# Mutating a minibinder against an Actinomycetes phage tail protein

The target is a phage tail protein from Actinomycetes.

Target sequence: MPILQPTTTTVASFAIVIDGHEIASFSDLGGIVSEIEPVAYLEGGGGGPIQLPGKVKPPQVVLRKGRTGGAELWAWHESARMGQMAVARRSCTLAMYDDRGNRVASYELEHAWPSKIEVSAVRSGPSEVLYDSVTLVCENLQRITV

Starting binder: SSKYKRLIRRIARELKEAIRNGKSSFIIFLLILLLIRAIQALKNGEGEEELEWIEDVFDRLVQ

A model of the two together, with the target as the first chain:
């Protein structure tokens, strides 16, 4: 076979990375939501309402089918729940990898924290935590393509 | 109150060892959060139920 077919680049996995260390990996991205709540504005000429940008809602990232080798993500969520929210926020990277493990894109999340964790009811191994989903809330996110 | 002081000493010791052993900055961050929370709970006179929650998170984090 003198020439192989070009490899199709697909996103195969997602990871939460902090200071270069992967703290959790996921097989599915449930969504990235960034909203600006519209505010109706009427011009004096009697025309219909004009929709203008209003309040910016915090962006959210939903990650699904997650696993980790430790309790770090859960401990992070619990720290925020116990009233440490102002100091529990931290910048992190949502990294996206192809099926060969190469990073193909990322989002930088500013002042992120896990606002919701859904842990699988299915038994996980002694050192592995399985997450049905994790929701990260942040003040800002920015996509960076590699 | 004495139980909180013991918990704070446990967390502080683990934090010191984590720094000395070069543990990840995220682990160190989480230990600092727990330390701050435990100190605040002591200063606020919070009860044993909150102590047990903080201790449970700490124990699972450090196993």
């Amino acid at each position: 076979m003198p020439i192989l077919q070009p490899t199709t680049t697909t996103v195969a996995s997602f990871a939460i990375v902090i200071d270069g260390h992967e703290i959790a990996s996921f097989s599915d991205l449930g969504g990235i939501v960034s909203e600006i709540e519209p505010v109706a504005y009427l011009e004096g000429g009697g025309g219909g309402p004009i929709q203008l940008p209003g309040k910016v809602k915090p962006p959210q990232v939903v990650l699904r089918k997650g696993r980790t080798g430790g309790a770090e993500l859960w401990a992070w969520h619990e720290s925020a729940r116990m009233g440490q929210m102002a100091v529990a926020r931290r910048s992190c990277t949502l990294a996206m990898y192809d099926d060969r493990g190469n990073r193909v894109a990322s989002y930088e999340l500013e002042h992120a924290w896990p606002s919701k964790i859904e842990v699988s009811a299915v038994r996980s191994g002694p050192s592995e935590v399985l997450y049905d989903s994790v929701t990260l809330v942040c003040e800002n996110l920015q996509r960076i393509t590699v | 109150s004495s139980k909180y002081k013991r918990l704070i000493r446990r967390i502080a010791r683990e934090l010191k060892e984590a720094i000395r052993n070069g543990k990840s900055s995220f682990i160190i961050f989480l230990l600092i959060l727990l330390l701050i929370r435990a100190i605040q709970a002591l200063k606020n006179g919070e009860g044993e139920e909150e102590l047990e929650w903080i201790e449970d998170v700490f124990d699972r984090l450090v196993q």

All structures and binding outcomes here are computed, and none has been checked by experiment.

## R to H at position 60

Q: In the binder's third helix, R60 rests against target W74. What does histidine do here?

A: Predicted affinity is lower than for the starting design, which remains the running best. The model cannot place the variant reliably. Histidine may lack the reach to lie along the tryptophan ring.

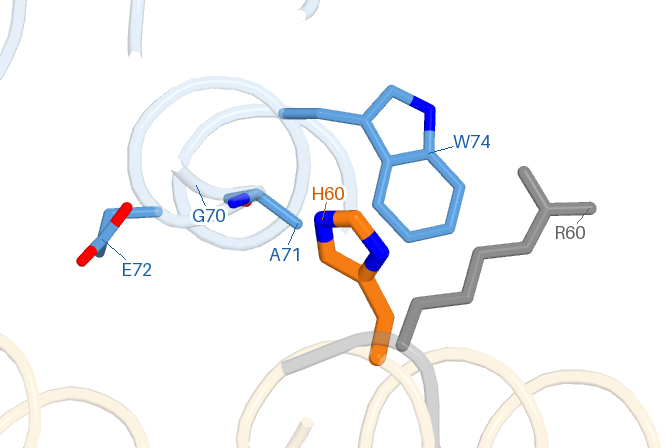
R to H at position 60, overlaid on the earlier pose near target A71, E72 and W74, with the old side chain gray, the new one orange and target residues blue. Only one of the repeated predictions is pictured each time, with dashes for its possible hydrogen bonds; some don't hold up in repeat predictions, and the text doesn't count them.

## Q to N at position 40, E to V at position 50

Q: Binder Q40, in the second helix, grazes target Q84, and E50, in the third, grazes target M82. Do such light contacts matter?

A: Computed binding goes down sharply, leaving no dependable structure. This trial cannot separate the two mutations.

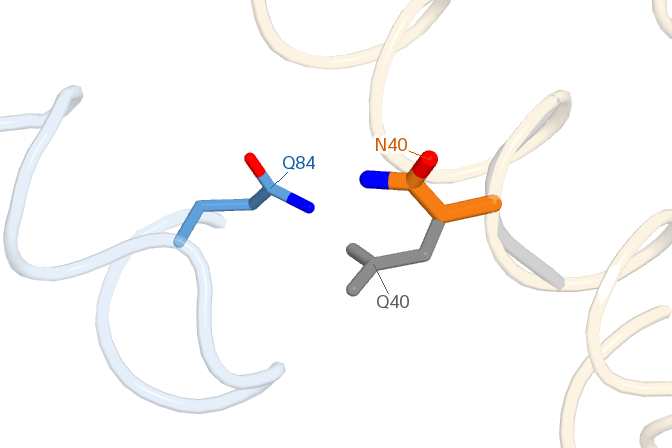
Q to N at position 40, overlaid on the earlier pose beside target Q84.

## F to W at position 29, L to D at position 30

Q: In the second helix, F29 meets target A88 and R90, while L30 meets target E72, A75 and W76. How do a larger ring and an acid fare?

A: The pair is predicted to be very damaging, and the binder's placement becomes uncertain. Aspartate is a plausible cause, putting negative charge near target E72 and nonpolar side chains.

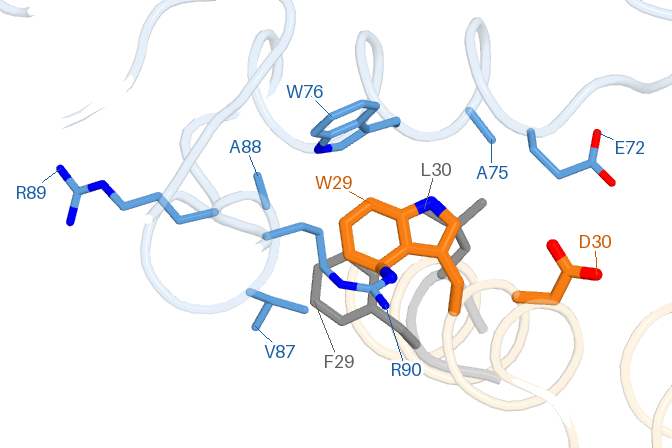
F to W at position 29 and L to D at position 30, with target E72, W76 and R90.

## Q to N at position 40

Q: Binder Q40 only skims target Q84. What happens when shortening it is the sole change?

A: Predicted affinity is far lower, with no trustworthy bound structure. This mutation could therefore account for the second trial. The faint contact does not explain such a loss, though asparagine suits helices less well than glutamine.

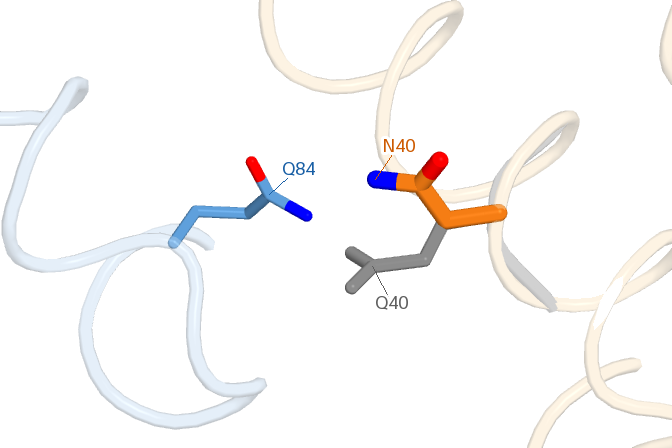
Q to N at position 40, laid onto the earlier pose near target Q84.

## S to Y at position 24, F to W at 29, L to E at 33, I to L at 36

Q: Binder loop residue S24 brushes target H21. Along the second helix, F29 contacts target A88 and R90, L33 contacts S79, V87 and A88, and I36 contacts Q84. What if all four change?

A: Computed binding drops steeply, and the arrangement is unresolved. Burying glutamate beside target V87 and A88 could be costly, but no mutation is isolated.

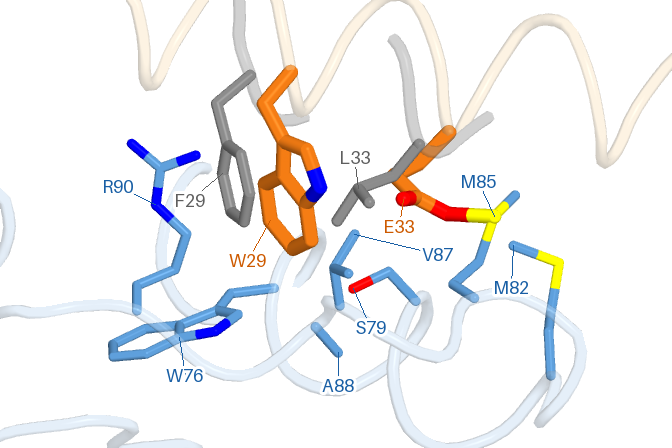
F to W at position 29 and L to E at position 33, with target S79, V87, A88 and R90.

## W to K at position 53

Q: W53, in the binder's third helix, leans on target M82. What does lysine do in its place?

A: Computed binding goes up, making this the running best. K53 hardly reaches M82, so the ring seems dispensable. Its positive charge may complement nearby target E78, although no salt bridge is seen.

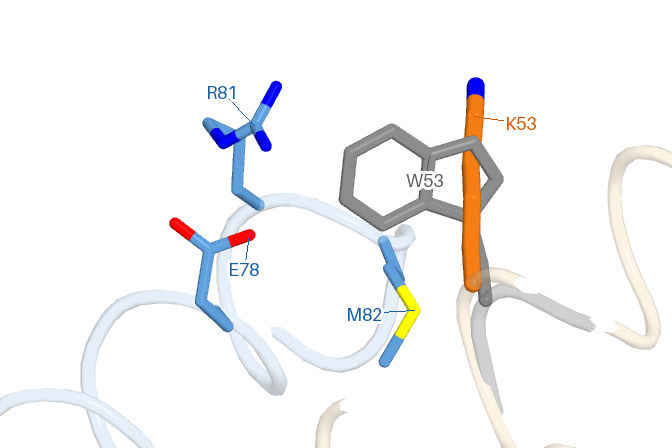
W to K at position 53, with target E78, R81 and M82.

## S to T at position 25, L to M at 30, Q to M at 40, D to Q at 56

Q: Binder S25 hydrogen-bonds to target D19, and L30 lies against target E72 and W76. Q40 and D56 lightly touch target Q84 and W74, respectively. How does this set fare?

A: Predicted affinity falls far below the running best. With four mutations and no reliable structure, the cause is unclear.

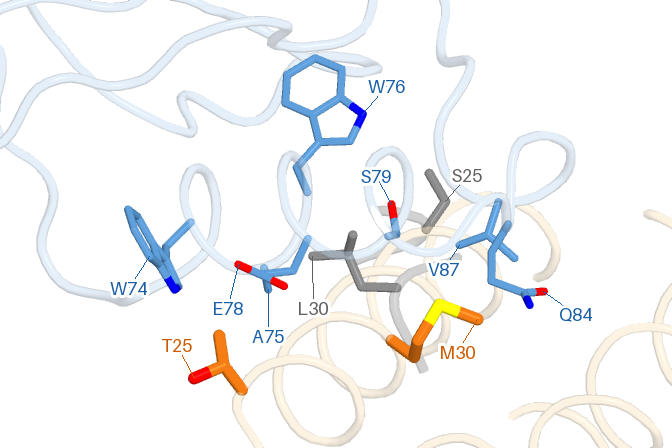
L to M at position 30 and S to T at position 25, with target W74, A75 and W76 among those drawn.

## S to H at position 25, L to Y at 34, R to E at 37, E to K at 50

Q: Binder S25 bonds to target D19, L34 grazes target S79 and M82, and E50 grazes M82. R37 hydrogen-bonds to M82's backbone and touches M82 and Q84. What do the replacements bring?

A: Together they are predicted to be damaging. Y34 hydrogen-bonds to the backbone of target A75 and S79, E37 bonds to Q84, and K50 stays marginal. Those gains may be outweighed by losing the bonds to D19 and M82, plus binder R60's contact with target W74.

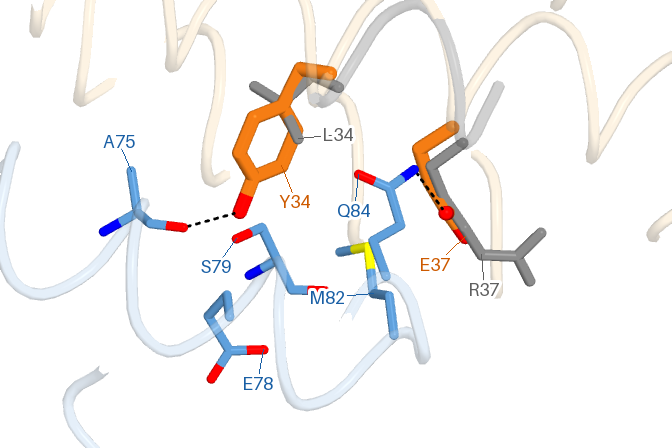
L to Y at position 34 and R to E at position 37, with target A75, S79, M82 and Q84.

## F to Y at position 29, V to I at position 57

Q: Binder F29 sits against target A88 and R90, and V57 against target W74, A75 and E78. What does slightly enlarging both do?

A: Computed binding goes down heavily, and the model finds no convincing fit. A poorly accommodated hydroxyl or crowding at position 57 might be responsible.

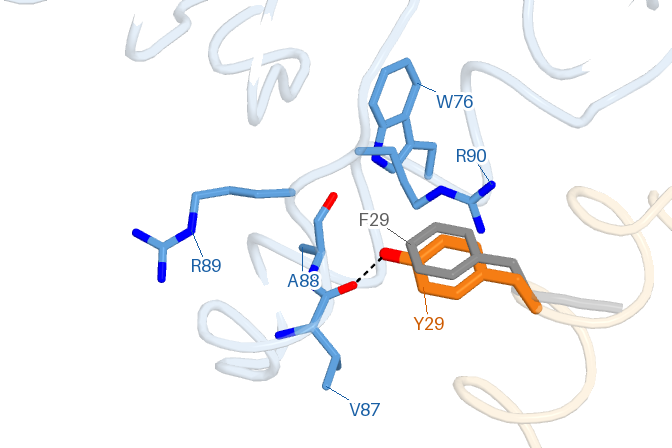
F to Y at position 29, with target W76, A88 and R90.

## S to T at position 24

Q: Binder S24 just reaches target H21 from its loop. Does an added methyl group matter?

A: Predicted affinity is lower. T24 makes fuller contact with H21, so the contacts do not explain the loss.

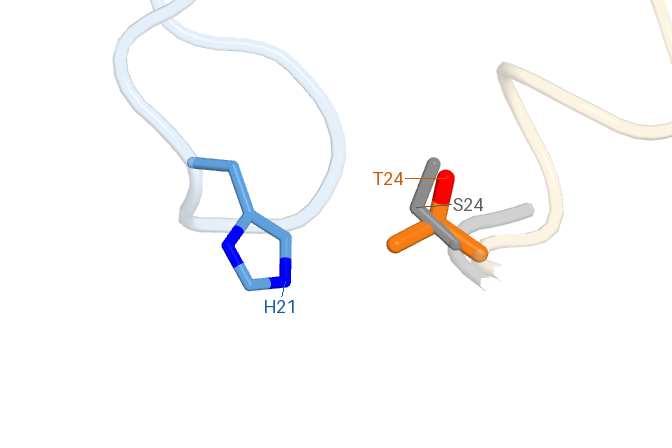
S to T at position 24, beside target H21.

## R to I at position 37

Q: Binder R37 touches target M82 and Q84 and hydrogen-bonds to M82's backbone. How does a nonpolar side chain compare?

A: The mutation is predicted to be advantageous and joins the running best. I37 nestles against target S79, M82 and Q84. Compact hydrophobic packing beside methionine apparently outweighs the lost bond.

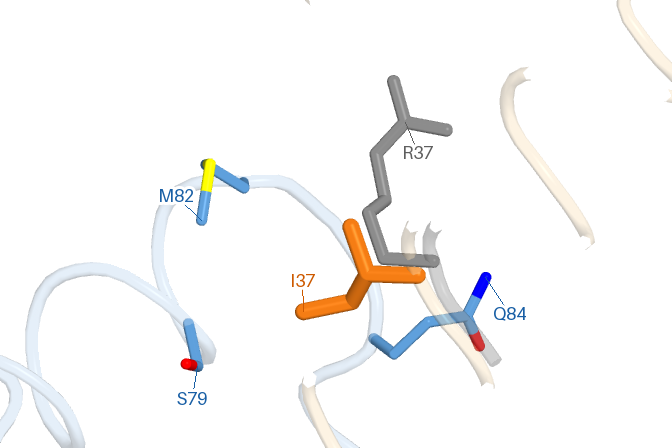
R to I at position 37, with target S79, M82 and Q84.

## F to W at position 29, D to E at 56, R to K at 60, V to S at 62

Q: Binder F29 now meets target W76, A88 and R90. R60 rests on target W74, D56 skims it, and V62 has no lasting contact. What follows from changing them together?

A: Computed binding goes up, and all four carry forward. The binder shifts. W29 contacts target I18, W76 and R90 and hydrogen-bonds to V87's backbone, K60 brushes target G69, and E56 and S62 make no persistent contact. Binder F26 trades target E72 and W76 for D19 and H21.

Tryptophan's ring NH, which phenylalanine lacks, may help, though it is not tested alone. Its earlier losses may reflect the acids that accompanied it.

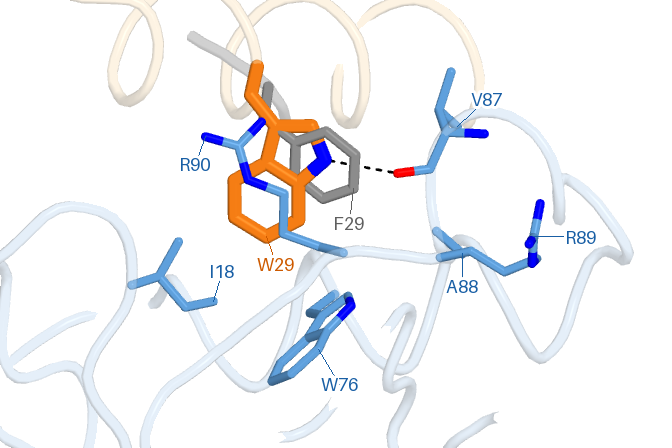
F to W at position 29, with target I18, W76, V87 and R90.

## K to R at position 5, F to Y at 26, I to L at 37, E to T at 50

Q: Binder K5, in the first helix, makes no regular contact. F26 sits among target I18, D19, H21 and I23, I37 meets A75, E78, S79 and M82, and E50 lies near the like-charged target E78. How does this combination do?

A: Predicted affinity is much lower, and the complex cannot be modelled with confidence. Any benefit from removing the charge at position 50 is hidden.

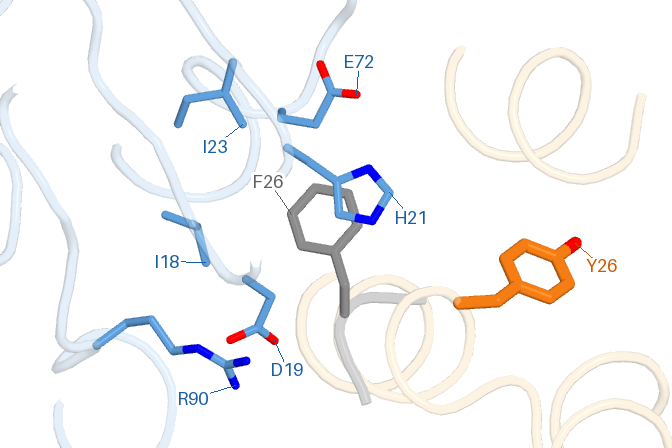
F to Y at position 26, overlaid on the earlier pose with target I18, D19, H21 and I23.

## F to Y at position 26

Q: What if binder F26, among target I18, D19, H21 and I23, gains a hydroxyl while everything else stays put?

A: This is predicted to be severely damaging, enough to account for the previous trial. No credible placement emerges. The hydroxyl may crowd the site or be buried without a partner.

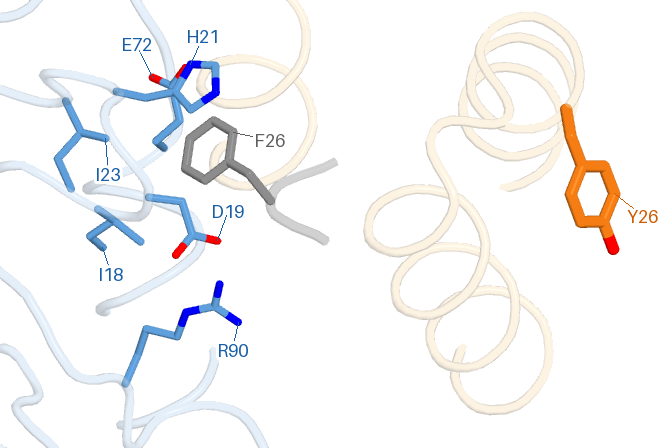
F to Y at position 26, laid onto the earlier pose near target I18, I23 and E72.

## L to I at position 33

Q: Binder L33 lies against target A75 and V87. Does moving the side chain's branch point matter?

A: Computed binding goes down. I33 adds target S79, but binder I37 loses that contact and Q40 loses a hydrogen bond to target Q84, even as S25 gains one to target R90. Branching next to the backbone may nudge the helix out of place.

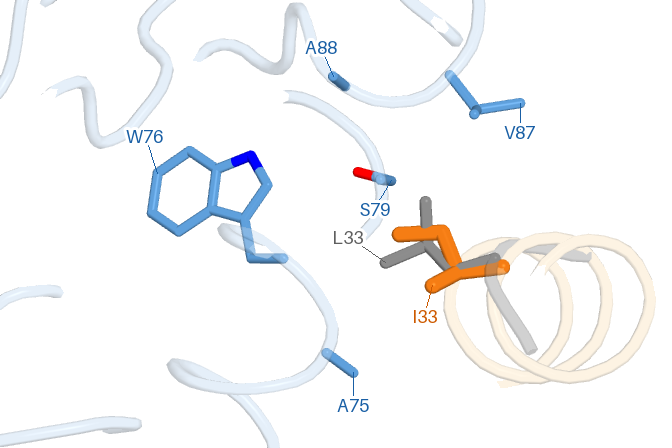
L to I at position 33, with target A75, S79 and V87.

## I to V at position 36, E to V at position 50

Q: Binder I36 touches target Q84 and V87, and E50 sits near target E78. What does valine do at both sites?

A: The pair is predicted to be tolerated, scoring about level, and is not kept. V36 retains both neighbours, while V50 has no stable contact. Removing the like charge brings no evident net gain.

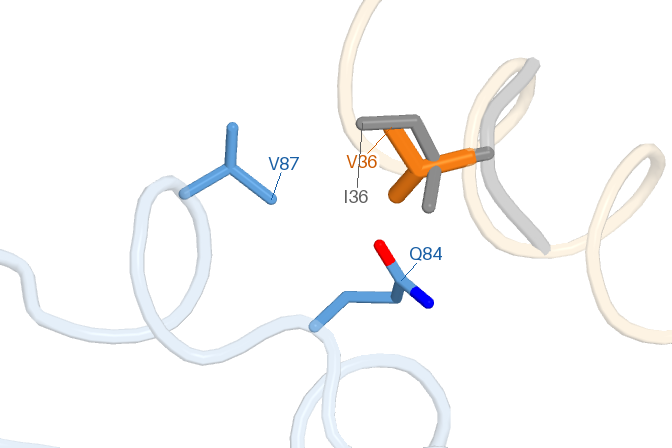
I to V at position 36, with target Q84 and V87.

## L to M at position 30, I to V at position 36

Q: Binder L30 contacts target E72, and I36 contacts target Q84 and V87. How do methionine and valine fare together?

A: Predicted affinity is higher, and both enter the running best. Each keeps its partners, while binder F26 regains target E72 and E46 reaches target M82. Flexible methionine may let the helix settle, but neither mutation is isolated, and M30 earlier belonged to a set that fared badly.

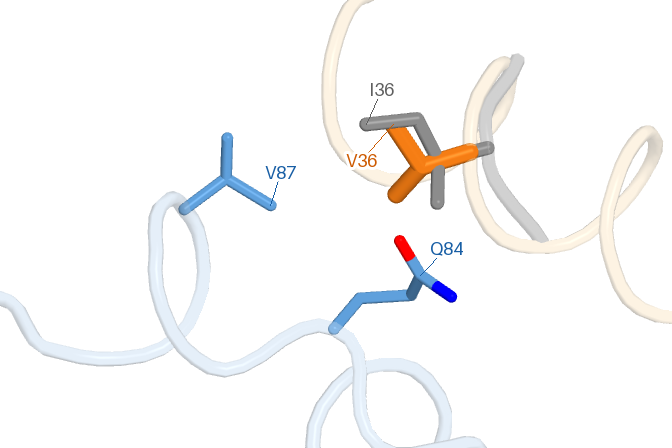
I to V at position 36, beside target Q84 and V87.

## F to L at position 26

Q: Binder F26 touches target I18, D19, H21, I23 and E72. What happens without its ring?

A: Computed binding is about unchanged, so the running best stays. L26 loses I23 and E72, but it and binder S25 form backbone hydrogen bonds with target D19, and S25 also bonds to target R90. These may offset the lost packing.

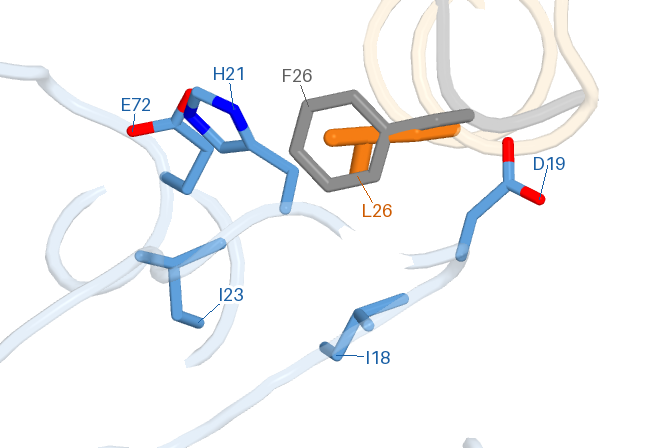
F to L at position 26, with target I18, D19, H21, I23 and E72.

## What this target wants from a binder

The overall best comes from the trial pairing M30 with V36, and also carries W29, I37, K53, E56, K60 and S62. Its interface is confidently modelled, and its predicted affinity is far higher than the starting design's.

Final binder: SSKYKRLIRRIARELKEAIRNGKSSFIIWMLILLLVIAIQALKNGEGEEELEKIEEVFDKLSQ

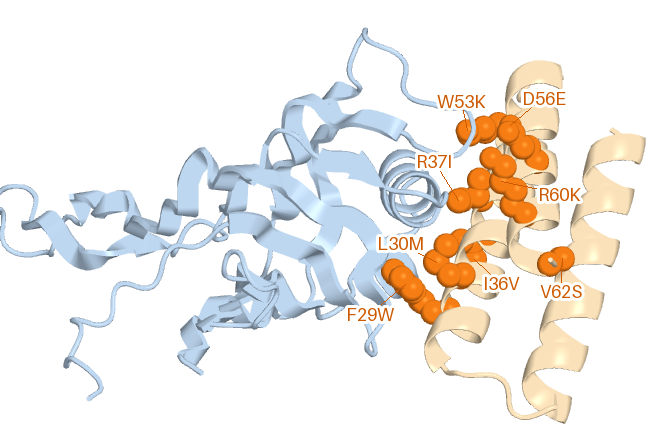
The final complex, with the target pale blue, the binder pale orange and side chains that differ from the start as orange spheres.

The predictions favor a largely nonpolar face on the binder's second helix. Position 26 takes phenylalanine or leucine near target I18 and H21. W29 lies against target W76 and R90 while bonding to V87's backbone, and M30 meets target E72, though both were gained only in combinations. Leucine at 33 and valine or isoleucine at 36 cover target V87, and isoleucine at 37 suits target S79 and M82.

Polar residues flank this face: binder S25 bonds to target D19, and Q40 to target Q84. On the third helix, the predictions prefer lysine to tryptophan at 53, which ends up alongside V57 against target W74.

The changes to avoid, each predicted to be damaging alone, are tyrosine at 26, asparagine at 40, isoleucine at 33, threonine at 24 and histidine at 60. Acids at 30 and 33 also look unfavorable, although they were tried only with other mutations.